A nanobody against a Saprospirales peptidyl-prolyl cis-trans isomerase

The target isomerase: MVVVDVKSEADFQAEQSQKQAEAEAEAETIRARAPQVLAAAKDMVAKYAAGELAGQVQRTGTGLGYIIEQEGSGPMPEAGRAVSVQYAGLLTDGTVFDNSFERGSPIQFPLGVGRVIPGWDEGIALLKEGGSGYLFIPHQLGYGEAGSPPVIPGNAELVFFVELIKAN

The starting nanobody: QVQLVESGGGLVQAGGSLRLSCVVSGSVFDNYRMGWYRQAPGKQRELVAAITSDDRIYYVDSVKGRFTISKDNAKKTVYLQMNSLKPEDTADYFCNLKSFPSRGDAVWGQGTQVTVSS

Predicted structure:
Amino acid sequence: MVVVDVKSEADFQAEQSQKQAEAEAEAETIRARAPQVLAAAKDMVAKYAAGELAGQVQRTGTGLGYIIEQEGSGPMPEAGRAVSVQYAGLLTDGTVFDNSFERGSPIQFPLGVGRVIPGWDEGIALLKEGGSGYLFIPHQLGYGEAGSPPVIPGNAELVFFVELIKAN
Amino acid sequence: QVQLVESGGGLVQAGGSLRLSCVVSGSVFDNYRMGWYRQAPGKQRELVAAITSDDRIYYVDSVKGRFTISKDNAKKTVYLQMNSLKPEDTADYFCNLKSFPSRGDAVWGQGTQVTVSS
Repeated sequence: MVVVDVKSEADFQAEQSQKQAEAEAEAETIRARAPQVLAAAKDMVAKYAAGELAGQVQRTGTGLGYIIEQEGSGPMPEAGRAVSVQYAGLLTDGTVFDNSFERGSPIQFPLGVGRVIPGWDEGIALLKEGGSGYLFIPHQLGYGEAGSPPVIPGNAELVFFVELIKAN
Repeated sequence: QVQLVESGGGLVQAGGSLRLSCVVSGSVFDNYRMGWYRQAPGKQRELVAAITSDDRIYYVDSVKGRFTISKDNAKKTVYLQMNSLKPEDTADYFCNLKSFPSRGDAVWGQGTQVTVSS
């Protein structure tokens, strides 16, 4: 009769320590990108606000603006399925109101079901996994006339740099 | 699912103090804004104070220097310390949670009444 071995307490502790170290190393890698990502996003917003991107920004029927920087090589995300997204969110004056890079982790959510602002549900769906770009979100596709003080003023247009890390 | 429960309201004389608490259950304090609103009889609800997950703070002018918003992440609680209370601070006080880039999923508590007598 063969007895199947079970994990010891020491084995569980070692696995937890390794998972912790790997998660922290990944977060540090993401945070190391933050200065360059934020500087590039501020530069893009400055060009956008100055009217320098008129020929490069594409518009959808809802009024969402976008620029694809990298198409990606993975699948297109399917509606209702989870996505993992890195982002930096800016006002048109260059103020960064949120970003995942300084936090060290992407956010995850089901796409296309109204969990996020409409400009995200539409805009993220334009990318393939591994893709990146900028979303220029009129306030109607963001936080509207009310905004979200103190962070988002009323009627604010939003600019997001986004990376679709994982689709489906 | 996030739930908010306010407490700490009551009757107080002008010049007095109260501390409101908003206990949060569920996913909290990552890329969010917590706000305190108040609604006096016959008036629209107004934002009084807000604090973000990265500690940016807002106060409406009428409470600056008198009210202090703070949070305790370990207790999952947001506080509104109200000092030097005036009769015009009388209202129902509500806490509220918004997350970015979340769509209109603001979460509200049930409210707590503050009455300031002269």

On the target, the site joins strand residues Tyr87, Phe97, Asp98 and Ile107 to Phe109 with Tyr143 and two loops, Gly114 to Ile117 and Ser148 to Ile152. The nanobody's CDR3 lies against Tyr143 and both loops, while CDR2 reaches Phe97, Pro150 and Val151. Numbering runs sequentially along each chain, without antibody conventions.

Every structure and every verdict on binding here comes from computation, not experiment. We compare each design with the parent, the best design up to that point.

1. With P101A in CDR3, the design is expected to be a weaker binder. The parent's Pro101 rests against the target's Ile107, Val116 and Trp120, and its backbone hydrogen-bonds to Ile117 and Tyr143. Alanine yields no reliable pose, probably because a methyl group fills too little of this hydrophobic pocket.

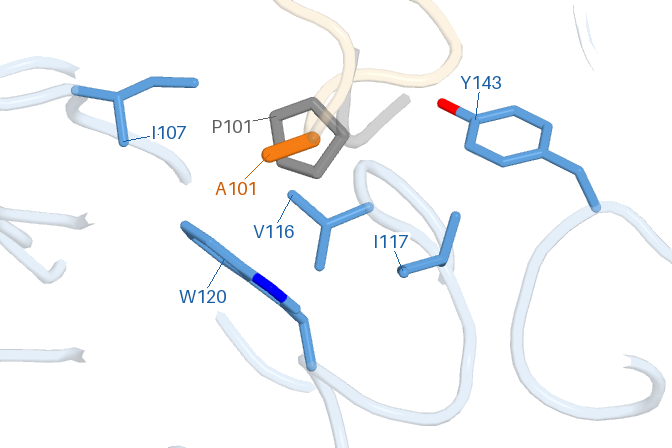
P101A, with the old side chain gray, the new one orange, and target residues including Ile107, Val116 and Trp120 blue. Here and below, any dashes link polar atoms that lie close in one sampled model; the text follows the consensus of the predictions, so the two can differ.

2. Y58L, P101D and R103Q together are also expected to make a weaker binder. In the parent, Tyr58 touches the target's Pro150, and the binder's Arg103 lies along Gly114 to Val116. The variant cannot be placed confidently. A charge in Pro101's greasy pocket is a plausible culprit, though the changes are not separated.

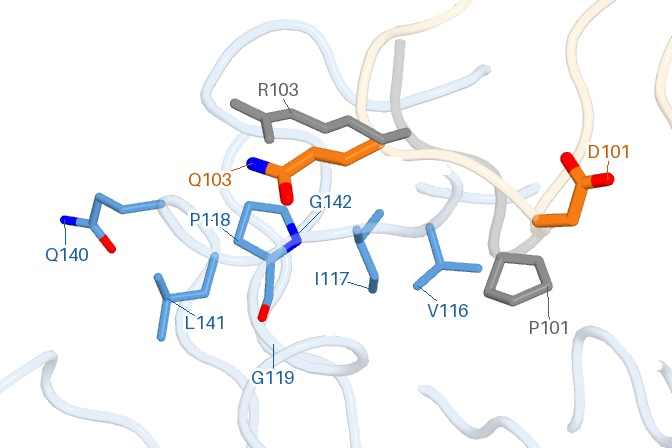
R103Q and P101D, laid onto the parent's pose near the target's Val116, Ile117 and Gly142.

3. R103S is expected to leave binding about the same. Serine keeps the backbone hydrogen bond to the target's Arg115 and the contact with Val116, and hydrogen-bonds to Gly114's backbone. This CDR3 position seems to work mainly through its main chain. The parent stays.

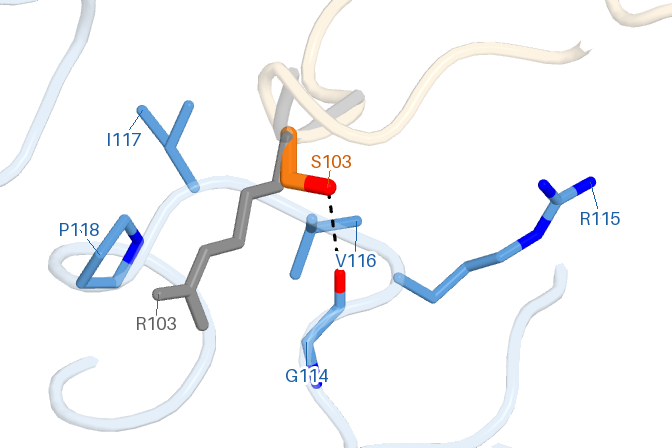
R103S beside the target's Gly114, Arg115 and Val116.

4. Combining D30W, R56I and S102M gives a design expected to bind much like the parent. Met102 adds packing on the target's Ile107 and Arg115, but Ile56 loses arginine's hydrogen bond to Phe97 and contact with Val151. Trp30, like the aspartate, only grazes the target's Arg103. The pose shifts, and gains may offset losses. We keep the parent.

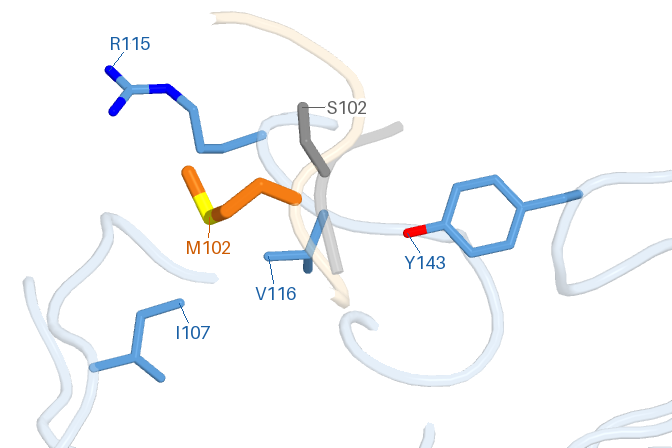
S102M among the target's Ile107, Arg115, Val116 and Tyr143.

5. For K98L, F100N and S102G, all in CDR3, we expect a weaker binder. The parent's Lys98 brushes the target's Gly147 and Ser148, Ser102 bonds through its backbone to Tyr143, and Phe100 nestles against Tyr143, Ser148, Val151 and Ile152. No dependable pose emerges; a polar residue at 100 or a floppier loop could be responsible.

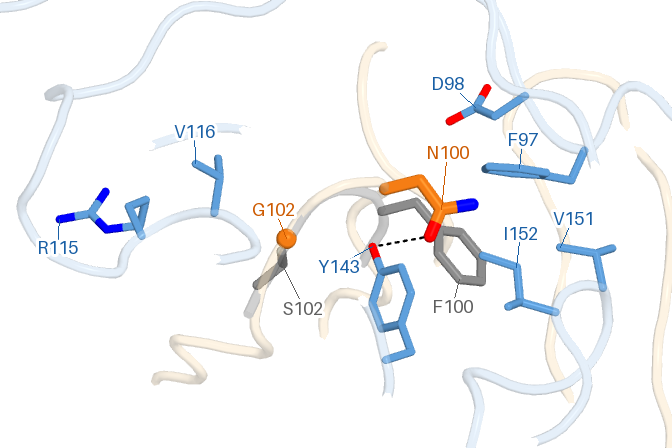
F100N and S102G near the target's Phe97, Arg115, Tyr143 and Val151.

6. D105E is expected to give a weaker binder. Asp105, in CDR3, has no lasting contact with the target, yet lengthening it by one carbon leaves the pose uncertain. The contacts do not explain this.

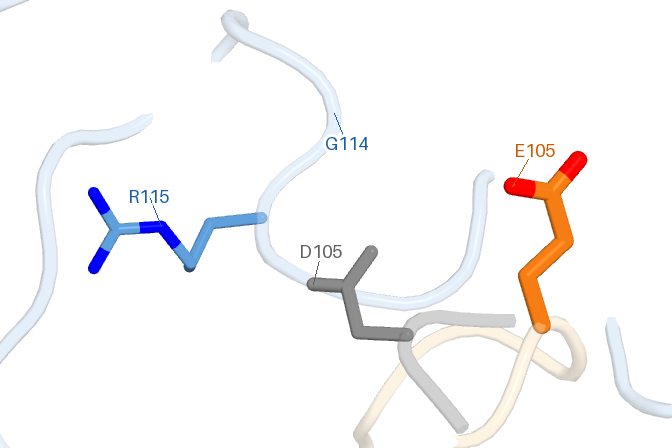
D105E, superposed on the parent's pose by the target's Gly114 and Arg115.

7. With S102F, we have a design expected to be a stronger binder. Serine offers only its backbone hydrogen bond to the target's Tyr143. Phenylalanine keeps that and lays its ring against Arg115 and Val116, likely covering nonpolar surface that serine leaves open. This becomes the parent.

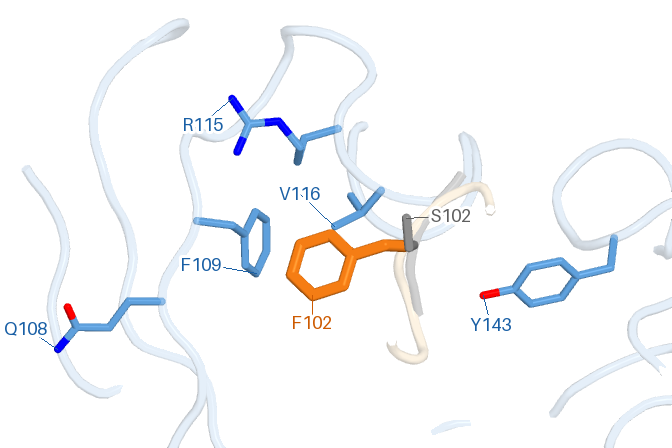
S102F with the target's Phe109, Arg115, Val116 and Tyr143.

8. F100L is expected to be a weaker binder than this new parent. Phe100 here sits against the target's Phe97, Asp98, Tyr143 and Ile152, and leucine gives no trustworthy pose. With the loop as it stands, the smaller side chain may not fill that space.

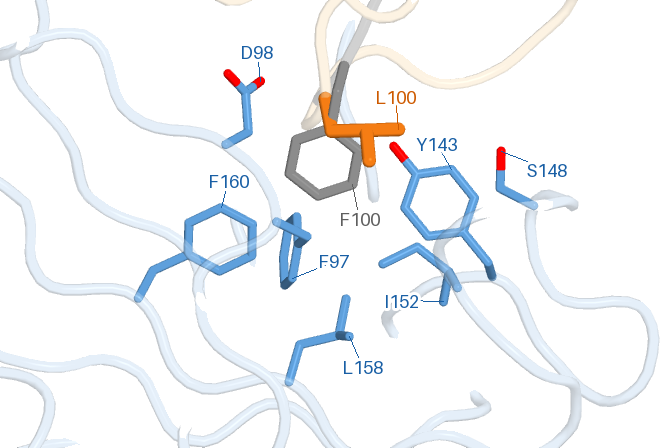
F100L near the target's Phe97, Asp98, Tyr143 and Ile152.

9. A weaker binder is also expected from R56S in CDR2. Arginine hydrogen-bonds to the backbone of the target's Phe97 and leans on Val151. Serine is probably too short for either, and the pose becomes unreliable. Design 4 tolerates isoleucine here, but with other changes and a shifted pose.

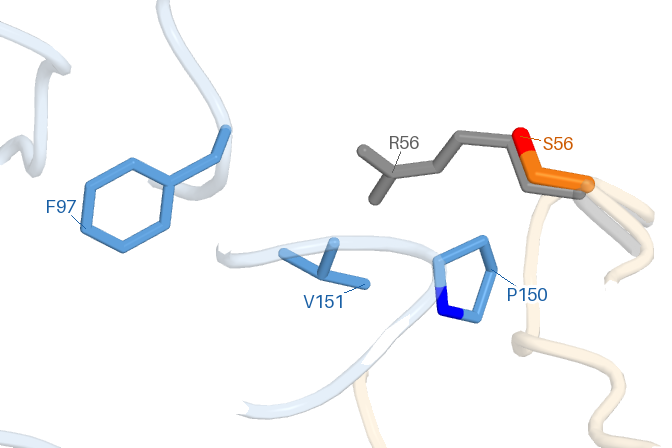
R56S, overlaid on the parent's pose by the target's Phe97, Pro150 and Val151.

10. D30N, Y58D and F100H are together expected to make a far weaker binder, with no settled pose. The parent's Asp30 hardly reaches the target, but Tyr58 covers Pro149 and Pro150, and Phe100 has largely hydrophobic neighbors. Making both aromatic positions more polar may be the cost, though we cannot apportion it.

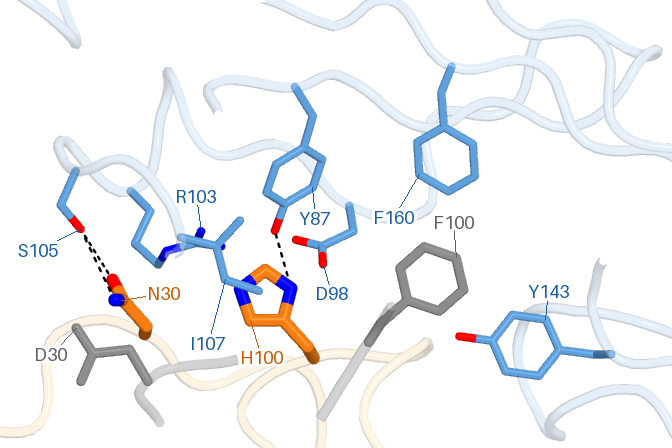
F100H and D30N with the target's Tyr87, Asp98, Arg103 and Tyr143.

11. Y58V alone is expected to be a weaker binder, and its placement is uncertain. Aromatic rings stack well on prolines such as the target's Pro149 and Pro150. Valine is nonpolar but short and ringless, so hydrophobicity alone seems insufficient at this CDR2 position.

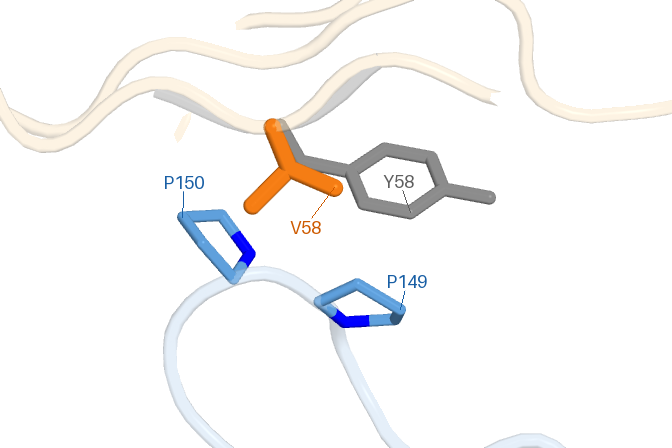
Y58V, set onto the parent's pose beside the target's Pro149 and Pro150.

12. K98R makes a design expected to be a stronger binder. Lysine just grazes the target's Ser148; arginine also reaches Tyr143 and Gly147, though lightly. Elsewhere, the binder's Asn31 regains a hydrogen bond to Tyr87. These modest differences only partly explain the result. Arg98 carries forward.

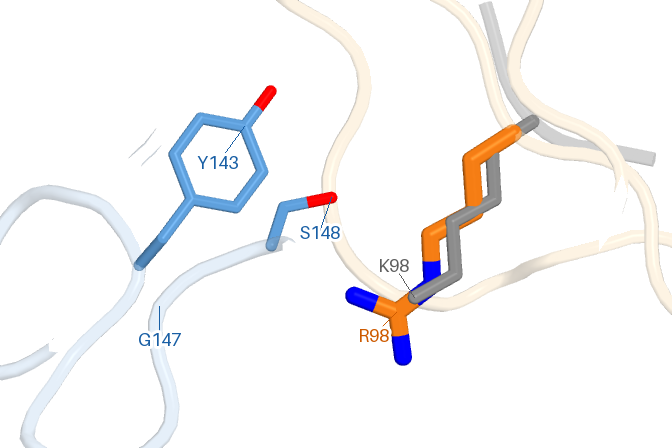
K98R beside the target's Tyr143, Gly147 and Ser148.

13. Changing Pro101 to leucine, P101L, is expected to give a stronger binder. Leucine keeps both backbone hydrogen bonds and the contact with the target's Trp120, and trades Ile107 and Val116 for Tyr87 and Phe160, apparently reaching further into the aromatic pocket. The binder's Asp105 gains a salt bridge to Arg115. Its Phe100 stops packing on Tyr143 and Ile152 but bonds to Tyr143 through its backbone. This is now the parent.

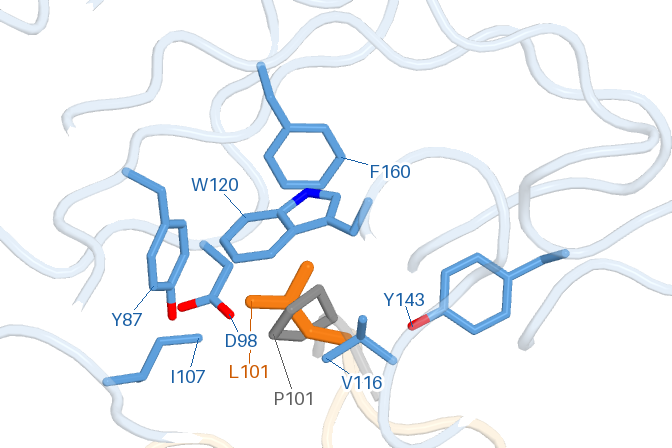
P101L among the target's Tyr87, Trp120, Tyr143 and Phe160.

14. R33V, T52D and F100L together are expected to produce a stronger binder. In CDR1, Val33 packs on the target's Pro150, giving up arginine's hydrogen bonds to Ser148 and Pro149's backbone, which the binder's Arg98 takes over. Asp52 touches Pro150 as threonine does. Leu100 keeps phenylalanine's contacts with Asp98, Val151 and Tyr143. The binder's Phe102 gains Phe109, while Leu101 loses Trp120 and its bond to Ile117. Given design 8, leucine's fit at 100 seems to depend on its neighbors. No single change earns the credit, and all three carry forward.

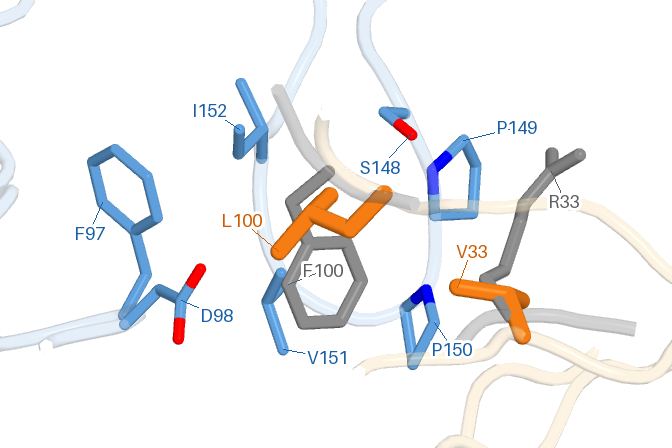
F100L and R33V with the target's Asp98, Ser148, Pro150 and Val151.

15. With S53R in CDR2, expected binding is essentially unchanged. Serine makes no regular contact, whereas arginine brings a like charge near the target's Arg103. The binder's Asp30 gains a salt bridge to that same residue, perhaps compensating. The parent stands.

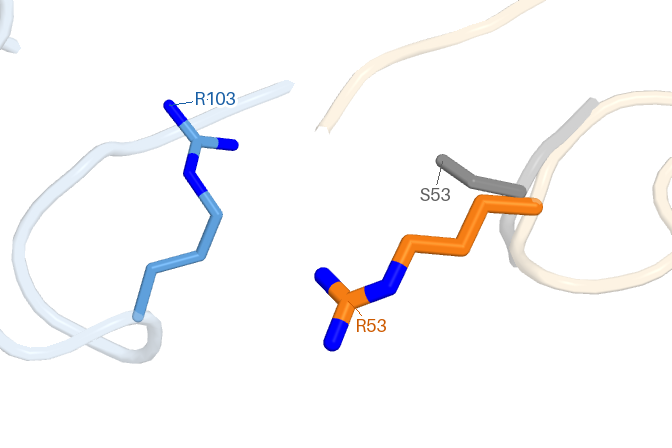
S53R near the target's Arg103.

16. From R56I, L101V and D105K we expect a far weaker binder, and no convincing pose appears. Ile56 cannot make arginine's hydrogen bond to the target's Phe97, Val101 has less reach toward Tyr87, and Lys105 puts a positive charge where aspartate pairs with Arg115. Any of these could contribute.

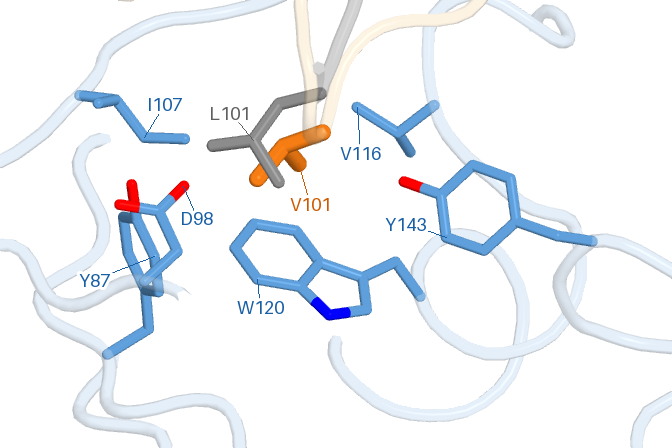
L101V among the target's Tyr87, Ile107, Trp120 and Tyr143.

17. The design with D52L, L100F and F102Y is expected to be a far weaker binder. Leu52 moves from the target's Pro150 to Val151, and Phe100 adds Phe97 and Ile152. Tyr102 hydrogen-bonds to Gln108's backbone but loses Phe109 and Val116. The binder's Val33 and Arg56 lose Pro150 and Val151 respectively, and its Asp54 nears the target's like-charged Glu102. The new contacts apparently do not repay this disruption.

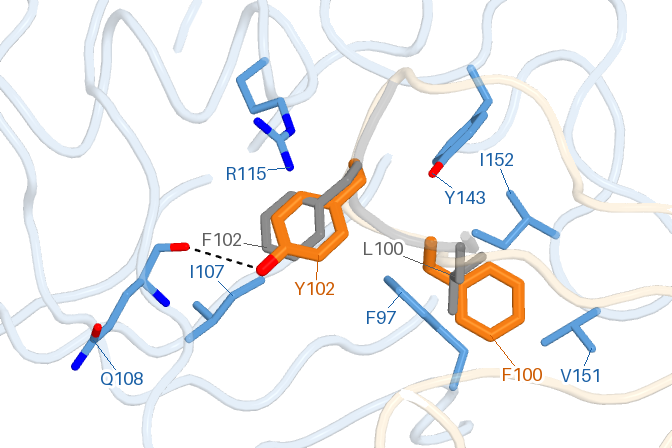
L100F and F102Y with the target's Phe97, Gln108, Arg115 and Ile152.

18. R98F is expected to be a far weaker binder. Arg98 hydrogen-bonds to the target's Ser148 and the backbone of Pro149, which a phenyl ring cannot do, and the model finds no secure pose. This position seems to need a long hydrogen-bond donor.

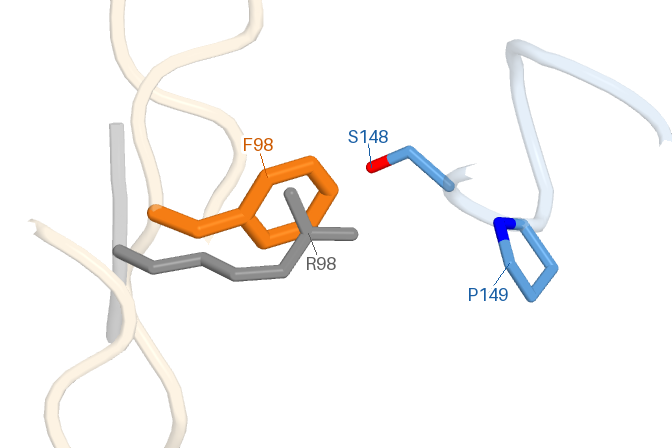
R98F beside the target's Ser148 and Pro149.

The best overall is design 14, carrying R33V, T52D, K98R, F100L, P101L and S102F. Its interface is predicted with confidence, and it is expected to be a far stronger binder than the start.

Its sequence: QVQLVESGGGLVQAGGSLRLSCVVSGSVFDNYVMGWYRQAPGKQRELVAAIDSDDRIYYVDSVKGRFTISKDNAKKTVYLQMNSLKPEDTADYFCNLRSLLFRGDAVWGQGTQVTVSS

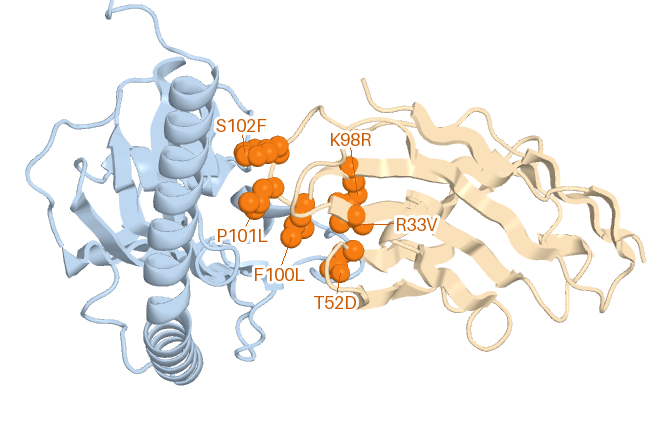
The final complex, with the target pale blue, the binder pale orange, and side chains that differ from the start as orange spheres.

So what does this target want? The predictions favor a hydrophobic run in CDR3: leucine at 101 against the target's Tyr87, phenylalanine at 102 against Ile107, Phe109, Arg115 and Val116, and at 100 leucine or phenylalanine, depending on the surrounding residues. Polar anchors flank this run, with the binder's Arg98 bonding to Ser148 and Pro149, the backbone of position 103 to Arg115, and Asp105 pairing with Arg115's charge.

Outside CDR3, they favor the binder's Tyr58 over the target's Pro149 and Pro150, and Arg56 reaching Phe97's backbone. Val33 and Asp52 also meet Pro150, though neither is tested alone.

The predictions disfavor alanine at 101, serine at 56, valine at 58, phenylalanine at 98 and even glutamate at 105. Polar residues at 100 and 101 also look best avoided, although that evidence comes only from combined changes.